Student: The target is a DUF2018 domain-containing protein from Campylobacter.

Target sequence: MDGIFEGSARDKFYDILFHADRAVVSNELDKIFEIFVAMREICDENGFDEAYLQNFMAREADKIYNGLNDVYIGLSGEILSQNE

Starting minibinder: SKLREDLYALARFVLQSDAPAFPAFGYKVLNEKAEKHPELLDDPEYRSLRRELHERLGEVAAATERKLAELPPGSPEYRGNEALLREVRRRQRE

Predicted structure:
């Protein structure tokens, strides 16, 4: 009877995303994209190619799942705090 | 009402989580939203959630201080807890 909100976190995030102010959403998503690009450059510099990352995601699937929920909650909060 | 429902759902999720950074985050979100919507300050549910988050900040600060006393200074874990404590204390002043 666990955490219905974890599955709800994704659904709630997308509900917020599609109904929030376009400028707020765009700003917050761009911040995520910038971090992704930076992490990709660091991975490239350290020899962590796509095959390495795919293996990591498969091996550490629970960490990825929990990390995604943190991302959904974090983005939801940032959007909600700034939305009109 | 949808805005308020979404805000409160987030706050409740944050309060049910064991993640030590969530109380500071939830407190920040509630405070920022009330800056734009001061009528929330009069809502009993808003006030209750804000109070609970603030109390949780105190609990996290105390737990983090205890961890720091046990950790080697300069270790990655020490630095992570130090940053967490700094953020929690900043939010406590709000």
């Amino acid at each position: 009877m666990d955490g219905i909100f974890e599955g709800s976190a994704r659904d709630k995030f997308y509900d917020i995303l599609f109904h929030a102010d376009r400028a707020v959403v765009s700003n917050e998503l761009d911040k995520i994209f910038e971090i992704f690009v930076a992490m990709r450059e660091i991975c490239d510099e350290n020899g962590f190619d796509e095959a390495y990352l795919q293996n990591f995601m498969a091996r550490e699937a629970d960490k990825i799942y929990n990390g995604l929920n943190d991302v959904y909650i974090g983005l939801s909060g940032e959007i909600l705090s700034q939305n009109e | 009402s949808k805005l308020r429902e979404d805000l409160y759902a987030l706050a409740r999720f944050v309060l049910q989580s064991d993640a030590p950074a969530f109380p500071a985050f939830g407190y920040k979100v509630l405070n920022e939203k009330a800056e734009k919507h001061p009528e929330l300050l009069d809502d009993p549910e808003y006030r209750s959630l804000r109070r609970e988050l603030h109390e949780r900040l105190g609990e996290v600060a105390a737990a983090t201080e205890r961890k720091l006393a046990e950790l080697p200074p300069g270790s990655p874990e020490y630095r992570g807890n130090e940053a967490l404590l700094r953020e929690v204390r900043r939010r406590q002043r709000e």

Tutor: All the structures and binding outcomes here come from computation, and none is a measurement.

Student: The first candidate carries F25T and K33L in binder helix 2. F25 rests against target I73, G74, G77 and E78, while K33 touches target S81 and hydrogen-bonds to the backbone of L80 and N83. What happens?

Tutor: The pair is predicted to weaken binding greatly, and no reliable bound arrangement emerges. Threonine offers less surface than phenylalanine, and leucine's side chain cannot hydrogen-bond, so either could be responsible.

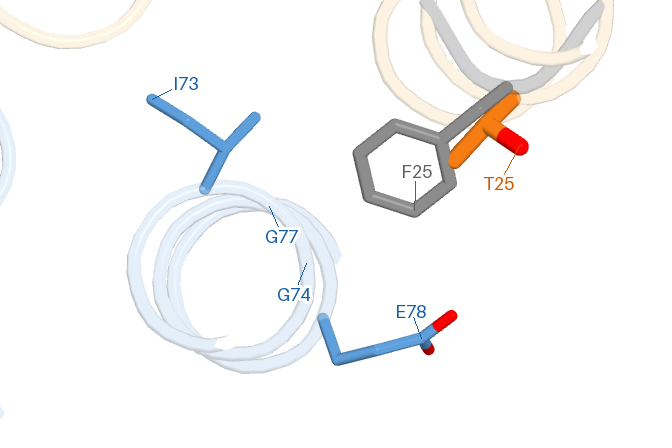
F25T is overlaid on the parent's pose by target I73, G74, G77 and E78, with the old side chain gray, the new one orange and target residues blue. Here and below, any dashes link polar atoms that lie close in one sampled model; a bond that most other predictions lack is treated as absent in the text.

Student: What about L10Q with H37Y? L10, in binder helix 1, contacts target I73 and G77, and loop residue H37 only grazes target N83 and E84.

Tutor: This is expected to be a much weaker binder, with an uncertain position on the target. Polar glutamine may suit the nonpolar patch poorly, though H37Y could contribute.

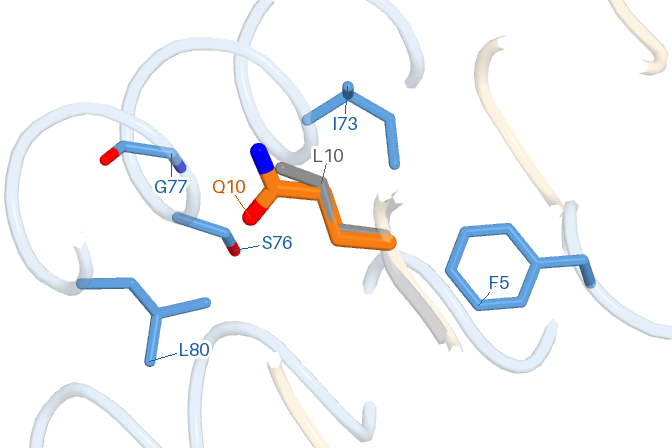
L10Q is overlaid on the parent's pose near target I73, G77 and L80.

Student: And K33I alone, replacing the lysine that bonds to the target backbone at L80 and N83?

Tutor: Predicted binding weakens sharply. No dependable complex shows the new contacts, but isoleucine lacks an amino group to donate those hydrogen bonds, a plausible cause.

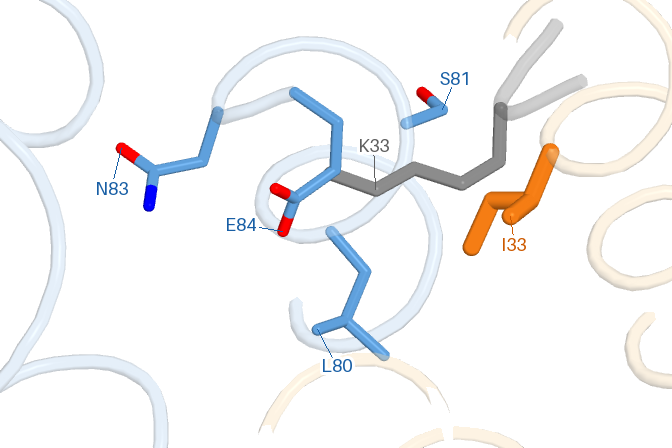
K33I is shown with target L80, S81, N83 and E84.

Student: Suppose L10D comes with V29T. L10 touches target I73 and G77, and V29, in binder helix 2, also meets G77.

Tutor: Expect a far weaker binder, whose placement is unresolved. Both mutations bring polar groups to a spot that probably prefers hydrocarbon, and their effects can't be separated.

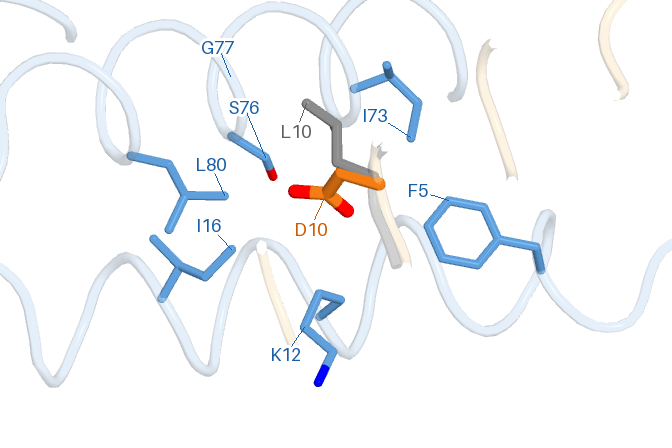
L10D is superimposed on the parent's pose beside target I73, G77 and L80.

Student: What does K33E do to the binder, given lysine's bonds to the target backbone?

Tutor: It is predicted to weaken binding severely, leaving no trustworthy pose. Glutamate is polar, but its carboxylate cannot donate hydrogen bonds to backbone carbonyls. Together with K33I, this suggests that the position needs a donor.

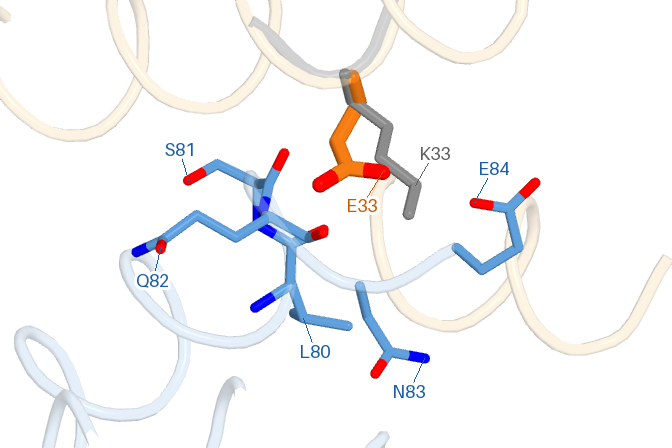
K33E is overlaid on the parent's pose alongside target L80 through E84.

Student: K28, in binder helix 2, forms a salt bridge with target E78. How does K28N fare?

Tutor: It is expected to be a weaker binder. Its pose is uncertain, but short, neutral asparagine cannot form that salt bridge, which may explain the loss in this parent sequence.

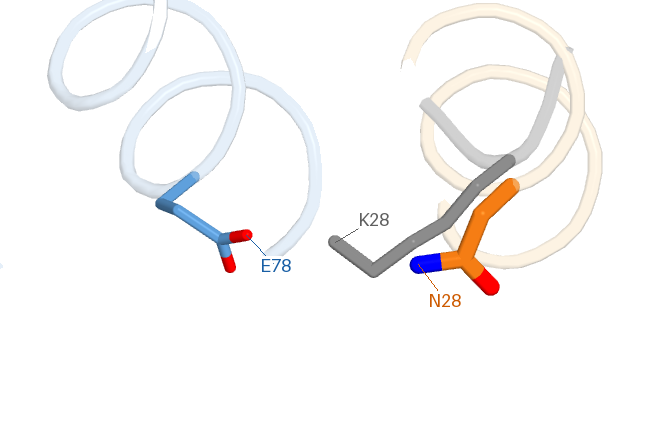
K28N is shown with target E78.

Student: And V29D, at the valine lying against target G77?

Tutor: Binding is predicted to weaken greatly, with no clear docking arrangement. Glycine lets a neighboring helix come close, probably leaving little room for a charge and the water around it.

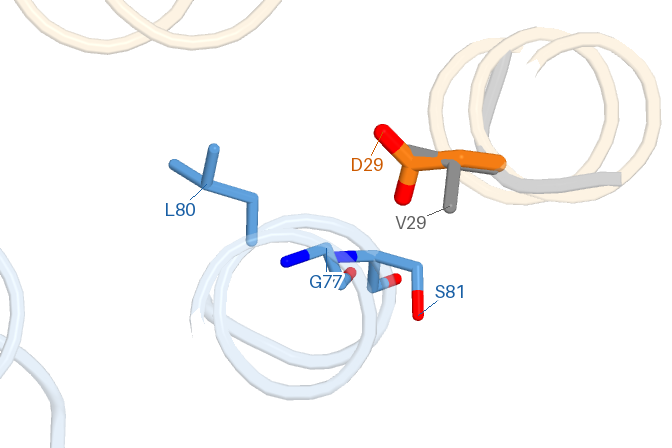
V29D is superimposed on the parent's pose near target G77, L80 and S81.

Student: L3, in binder helix 1, only brushes target L80 and E84. What comes of L3M?

Tutor: It is predicted to strengthen binding greatly, so this candidate becomes the parent sequence. M3 itself just grazes target E84. Elsewhere, binder K2 gains contact with target H19, binder F13 with target A9, and binder K36 bonds to the target backbone at S81. Binder F25 and K33 lose contact with target I73 and S81, respectively. Flexible methionine may let the helices settle differently, but its own contacts don't explain the gain.

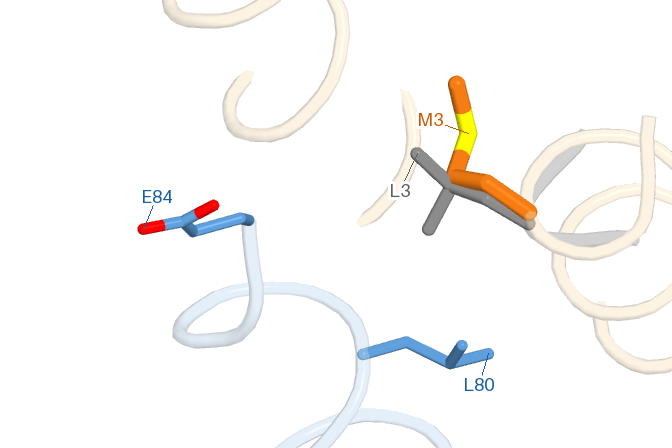
L3M is shown with target L80 and E84.

Student: How about F13Y with F25N? F13, in binder helix 1, lies against target S8, A9, K12 and I73, and F25 covers target G74, G77 and E78.

Tutor: That candidate is expected to be a much weaker binder. Y13 keeps those partners except K12, N25 makes no lasting contact, and binder L10 loses target S76. Removing the ring over the glycines is a likely cause, although the added hydroxyl may also cost something.

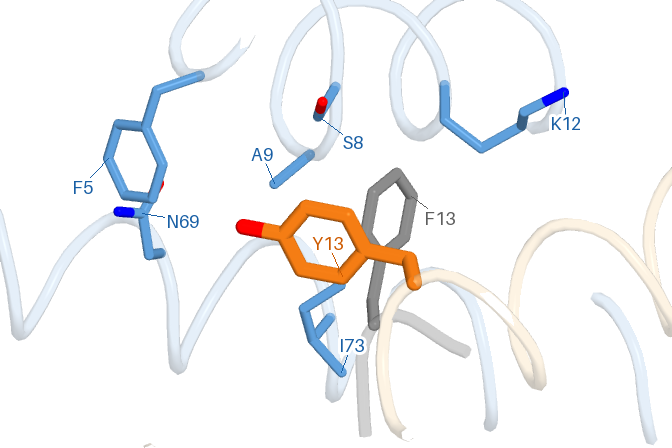
F13Y appears among target S8, A9, K12 and I73.

Student: What about L10F with S48R? L10 now touches target I73, S76, G77 and L80, while S48, in binder helix 4, has no consistent partner on the target.

Tutor: Together they are predicted to strengthen binding, and both join L3M in the parent sequence. F10 keeps the same partners, and R48 stays unengaged. Binder S17 gains a hydrogen bond to target D70, while binder D6 loses target L80 and binder K28 loses its salt bridge. The larger ring may fill the patch better, but an effect of S48R can't be excluded.

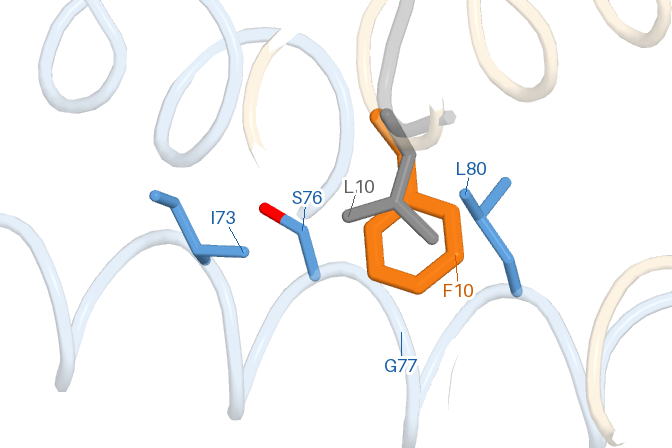
L10F is shown against target I73, S76, G77 and L80.

Student: Take K2A with D6E, both in binder helix 1. K2 forms a salt bridge with target D15 and touches H19. D6 forms one with target K12, touches I16 and sits near the like-charged D15.

Tutor: A far weaker binder is expected. A2 merely skims target E84, and E6 keeps only I16. Binder M3 gains target I16, H19 and A20, but binder S17 and F22 lose target D70. Losing both salt bridges probably outweighs the new packing.

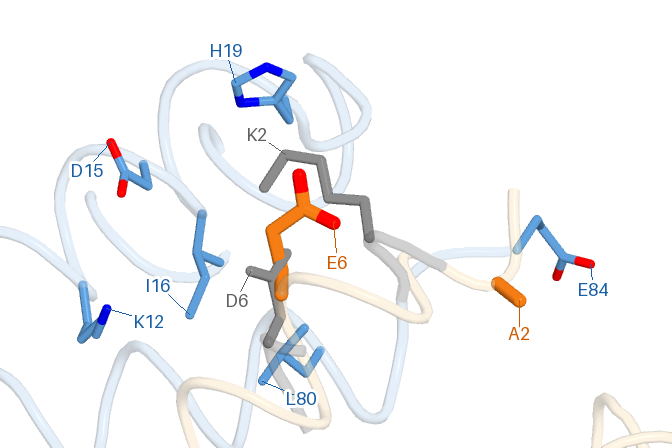
K2A and D6E appear with target K12, D15, I16 and H19.

Student: What if S17F accompanies E32H? Binder loop residue S17 hydrogen-bonds to target D70, and E32, in helix 2, to target S81.

Tutor: They are predicted to weaken binding substantially, and the complex can't be placed reliably. Phenylalanine lacks serine's hydroxyl, and histidine may not reproduce glutamate's bond, so either could matter.

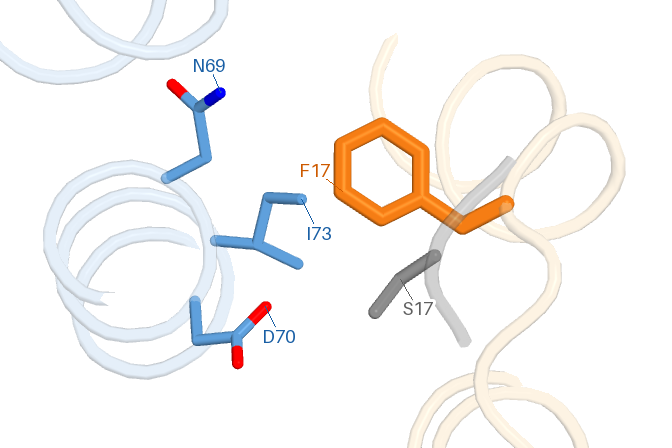
S17F is shown near target N69, D70 and I73.

Student: Binder K33 now bonds to the target backbone at L80, N83 and E84. What does K33Y do?

Tutor: It is predicted to weaken binding. Y33 leans on L80 and N83 without those hydrogen bonds. Binder M3 gains contacts, but the K2 and D6 salt bridges disappear. Tyrosine's hydroxyl is a donor, so lysine's charge or flexible reach seems to matter too.

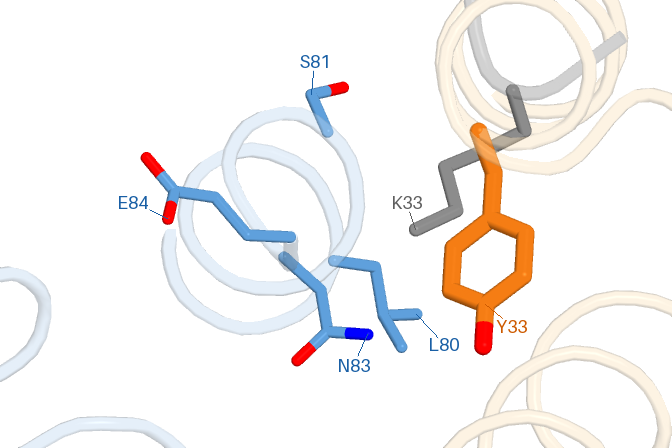
K33Y appears beside target L80, S81, N83 and E84.

Student: And K33E, at that same backbone-binding lysine, together with L85F? L85, in binder helix 5, makes no stable target contact.

Tutor: This is expected to be a much weaker binder, with no credible pose. K33E alone has a similar effect in the starting sequence, so it could account for the result. The role of L85F is unknown.

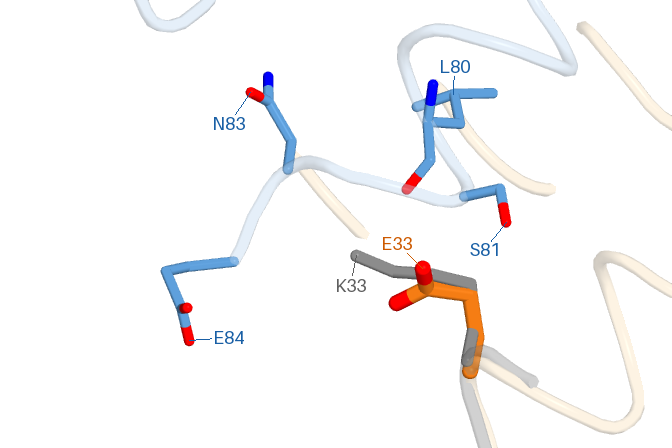
K33E is overlaid on the parent's pose by target L80, S81, N83 and E84.

Student: How does D6Q with A62E fare? D6 pairs with target K12, close to D15 and I16, while A62, in binder helix 4, has no regular target contact.

Tutor: Predicted binding is weaker. Q6 keeps I16 and hydrogen-bonds to the side chain and backbone of target D15, while E62 finds no partner. The new bonds may not repay the lost salt bridge, though A62E could play a part.

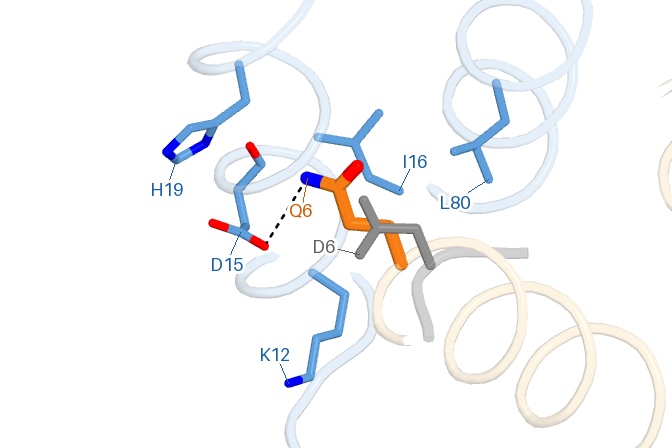
D6Q is shown with target K12, D15 and I16.

Student: What about D6N with F25L? That changes the partner of target K12 and the ring over target G74, G77 and E78.

Tutor: The combination is predicted to weaken binding greatly. Its contacts are uncertain, but asparagine removes a charge and leucine removes a flat face, and both losses may hurt.

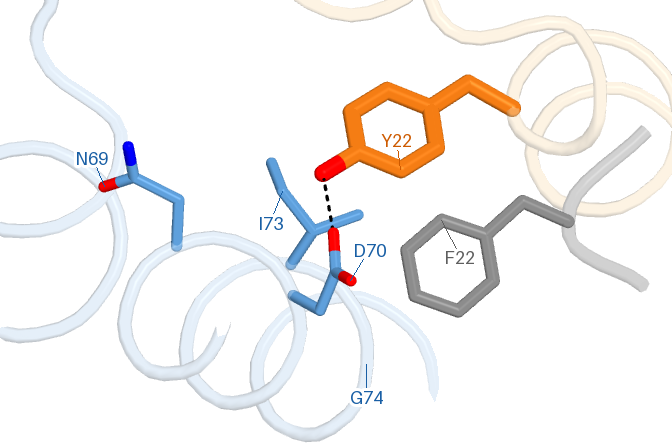
D6N appears near target K12, D15, I16 and L80.

Student: Consider F22Y with K36T, in binder helix 2. F22 contacts target D70 and I73, and K36 bonds to the target backbone at S81 and N83.

Tutor: Expect a far weaker binder. Y22 keeps I73 and hydrogen-bonds to D70, but T36 has no lasting contact. Binder K2 and D6 lose their salt bridges, although K28 regains its own. The hydroxyl or the loss of lysine may shift how the binder sits.

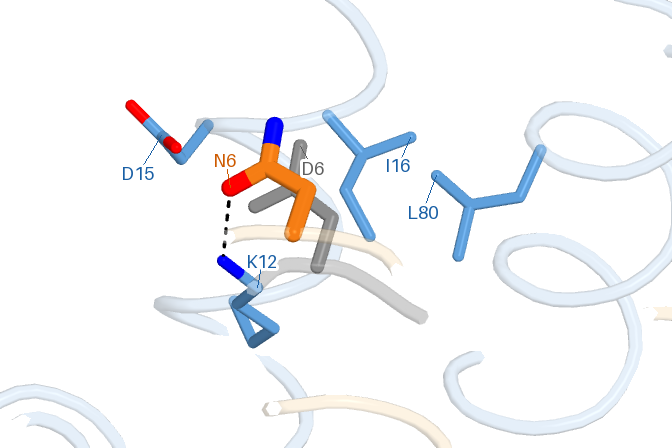
F22Y is shown beside target N69, D70, I73 and G74.

Student: And F22L with K28Q? F22 rests on target D70 and I73, and K28 has no steady partner in this parent sequence.

Tutor: This is expected to be a stronger binder, and it becomes the parent sequence. L22 keeps both contacts, and Q28 stays unengaged. Binder K2 comes near the like-charged target K12, and binder K36 loses its bond to target N83, so the contacts don't explain the gain. Leucine may simply fit better, but neither mutation is tested alone.

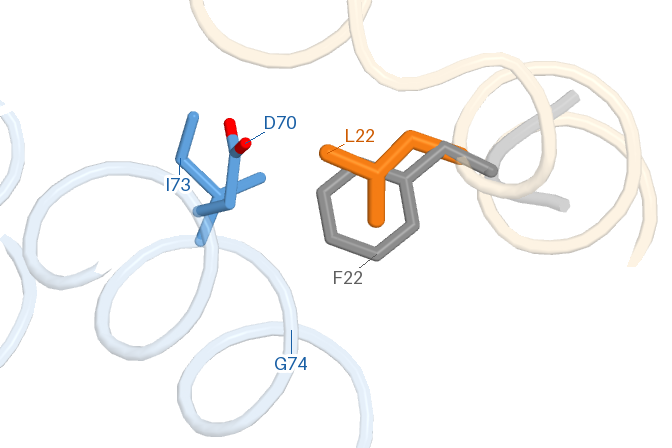
F22L appears with target D70, I73 and G74.

Student: Which sequence ranks best overall?

Tutor: The one carrying L3M, L10F, F22L, K28Q and S48R, which is expected to be a much stronger binder than the start: SKMREDLYAFARFVLQSDAPALPAFGYQVLNEKAEKHPELLDDPEYRRLRRELHERLGEVAAATERKLAELPPGSPEYRGNEALLREVRRRQRE

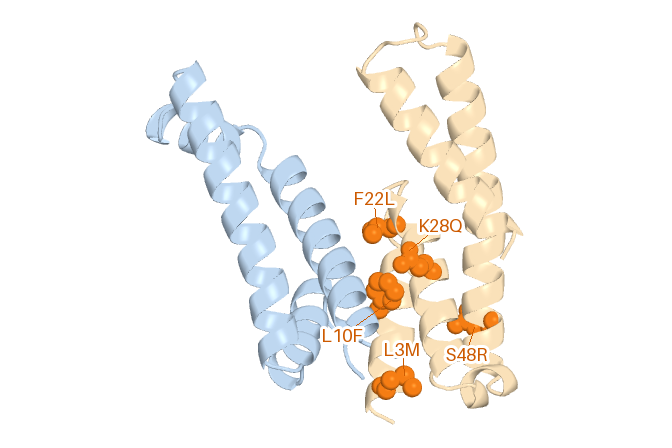
The final complex shows the target in pale blue and the binder in pale orange, with side chains that differ from the start as orange spheres.

Student: So what does this target want from a binder?

Tutor: The predictions favor nonpolar side chains along the target helix from D70 to L80. Binder F10, F13, L22, F25 and V29 cover that stretch, around target I73 and the glycines G74 and G77. They also favor methionine at binder position 3, for reasons the contacts leave unclear.

Polar contacts flank this patch. Binder K2 and D6 pair with target D15 and K12, and binder S17 and E32 hydrogen-bond to target D70 and S81. Binder K33 holds the backbone near the target's C-terminus, and every replacement tried there is predicted to weaken binding.

The clearest things to avoid are replacing K33 and putting a negative charge at position 29, since single mutations support both. Paired mutations also argue, less directly, against polar residues at binder position 10, smaller ones at 25, and giving up the salt bridges at 2 and 6.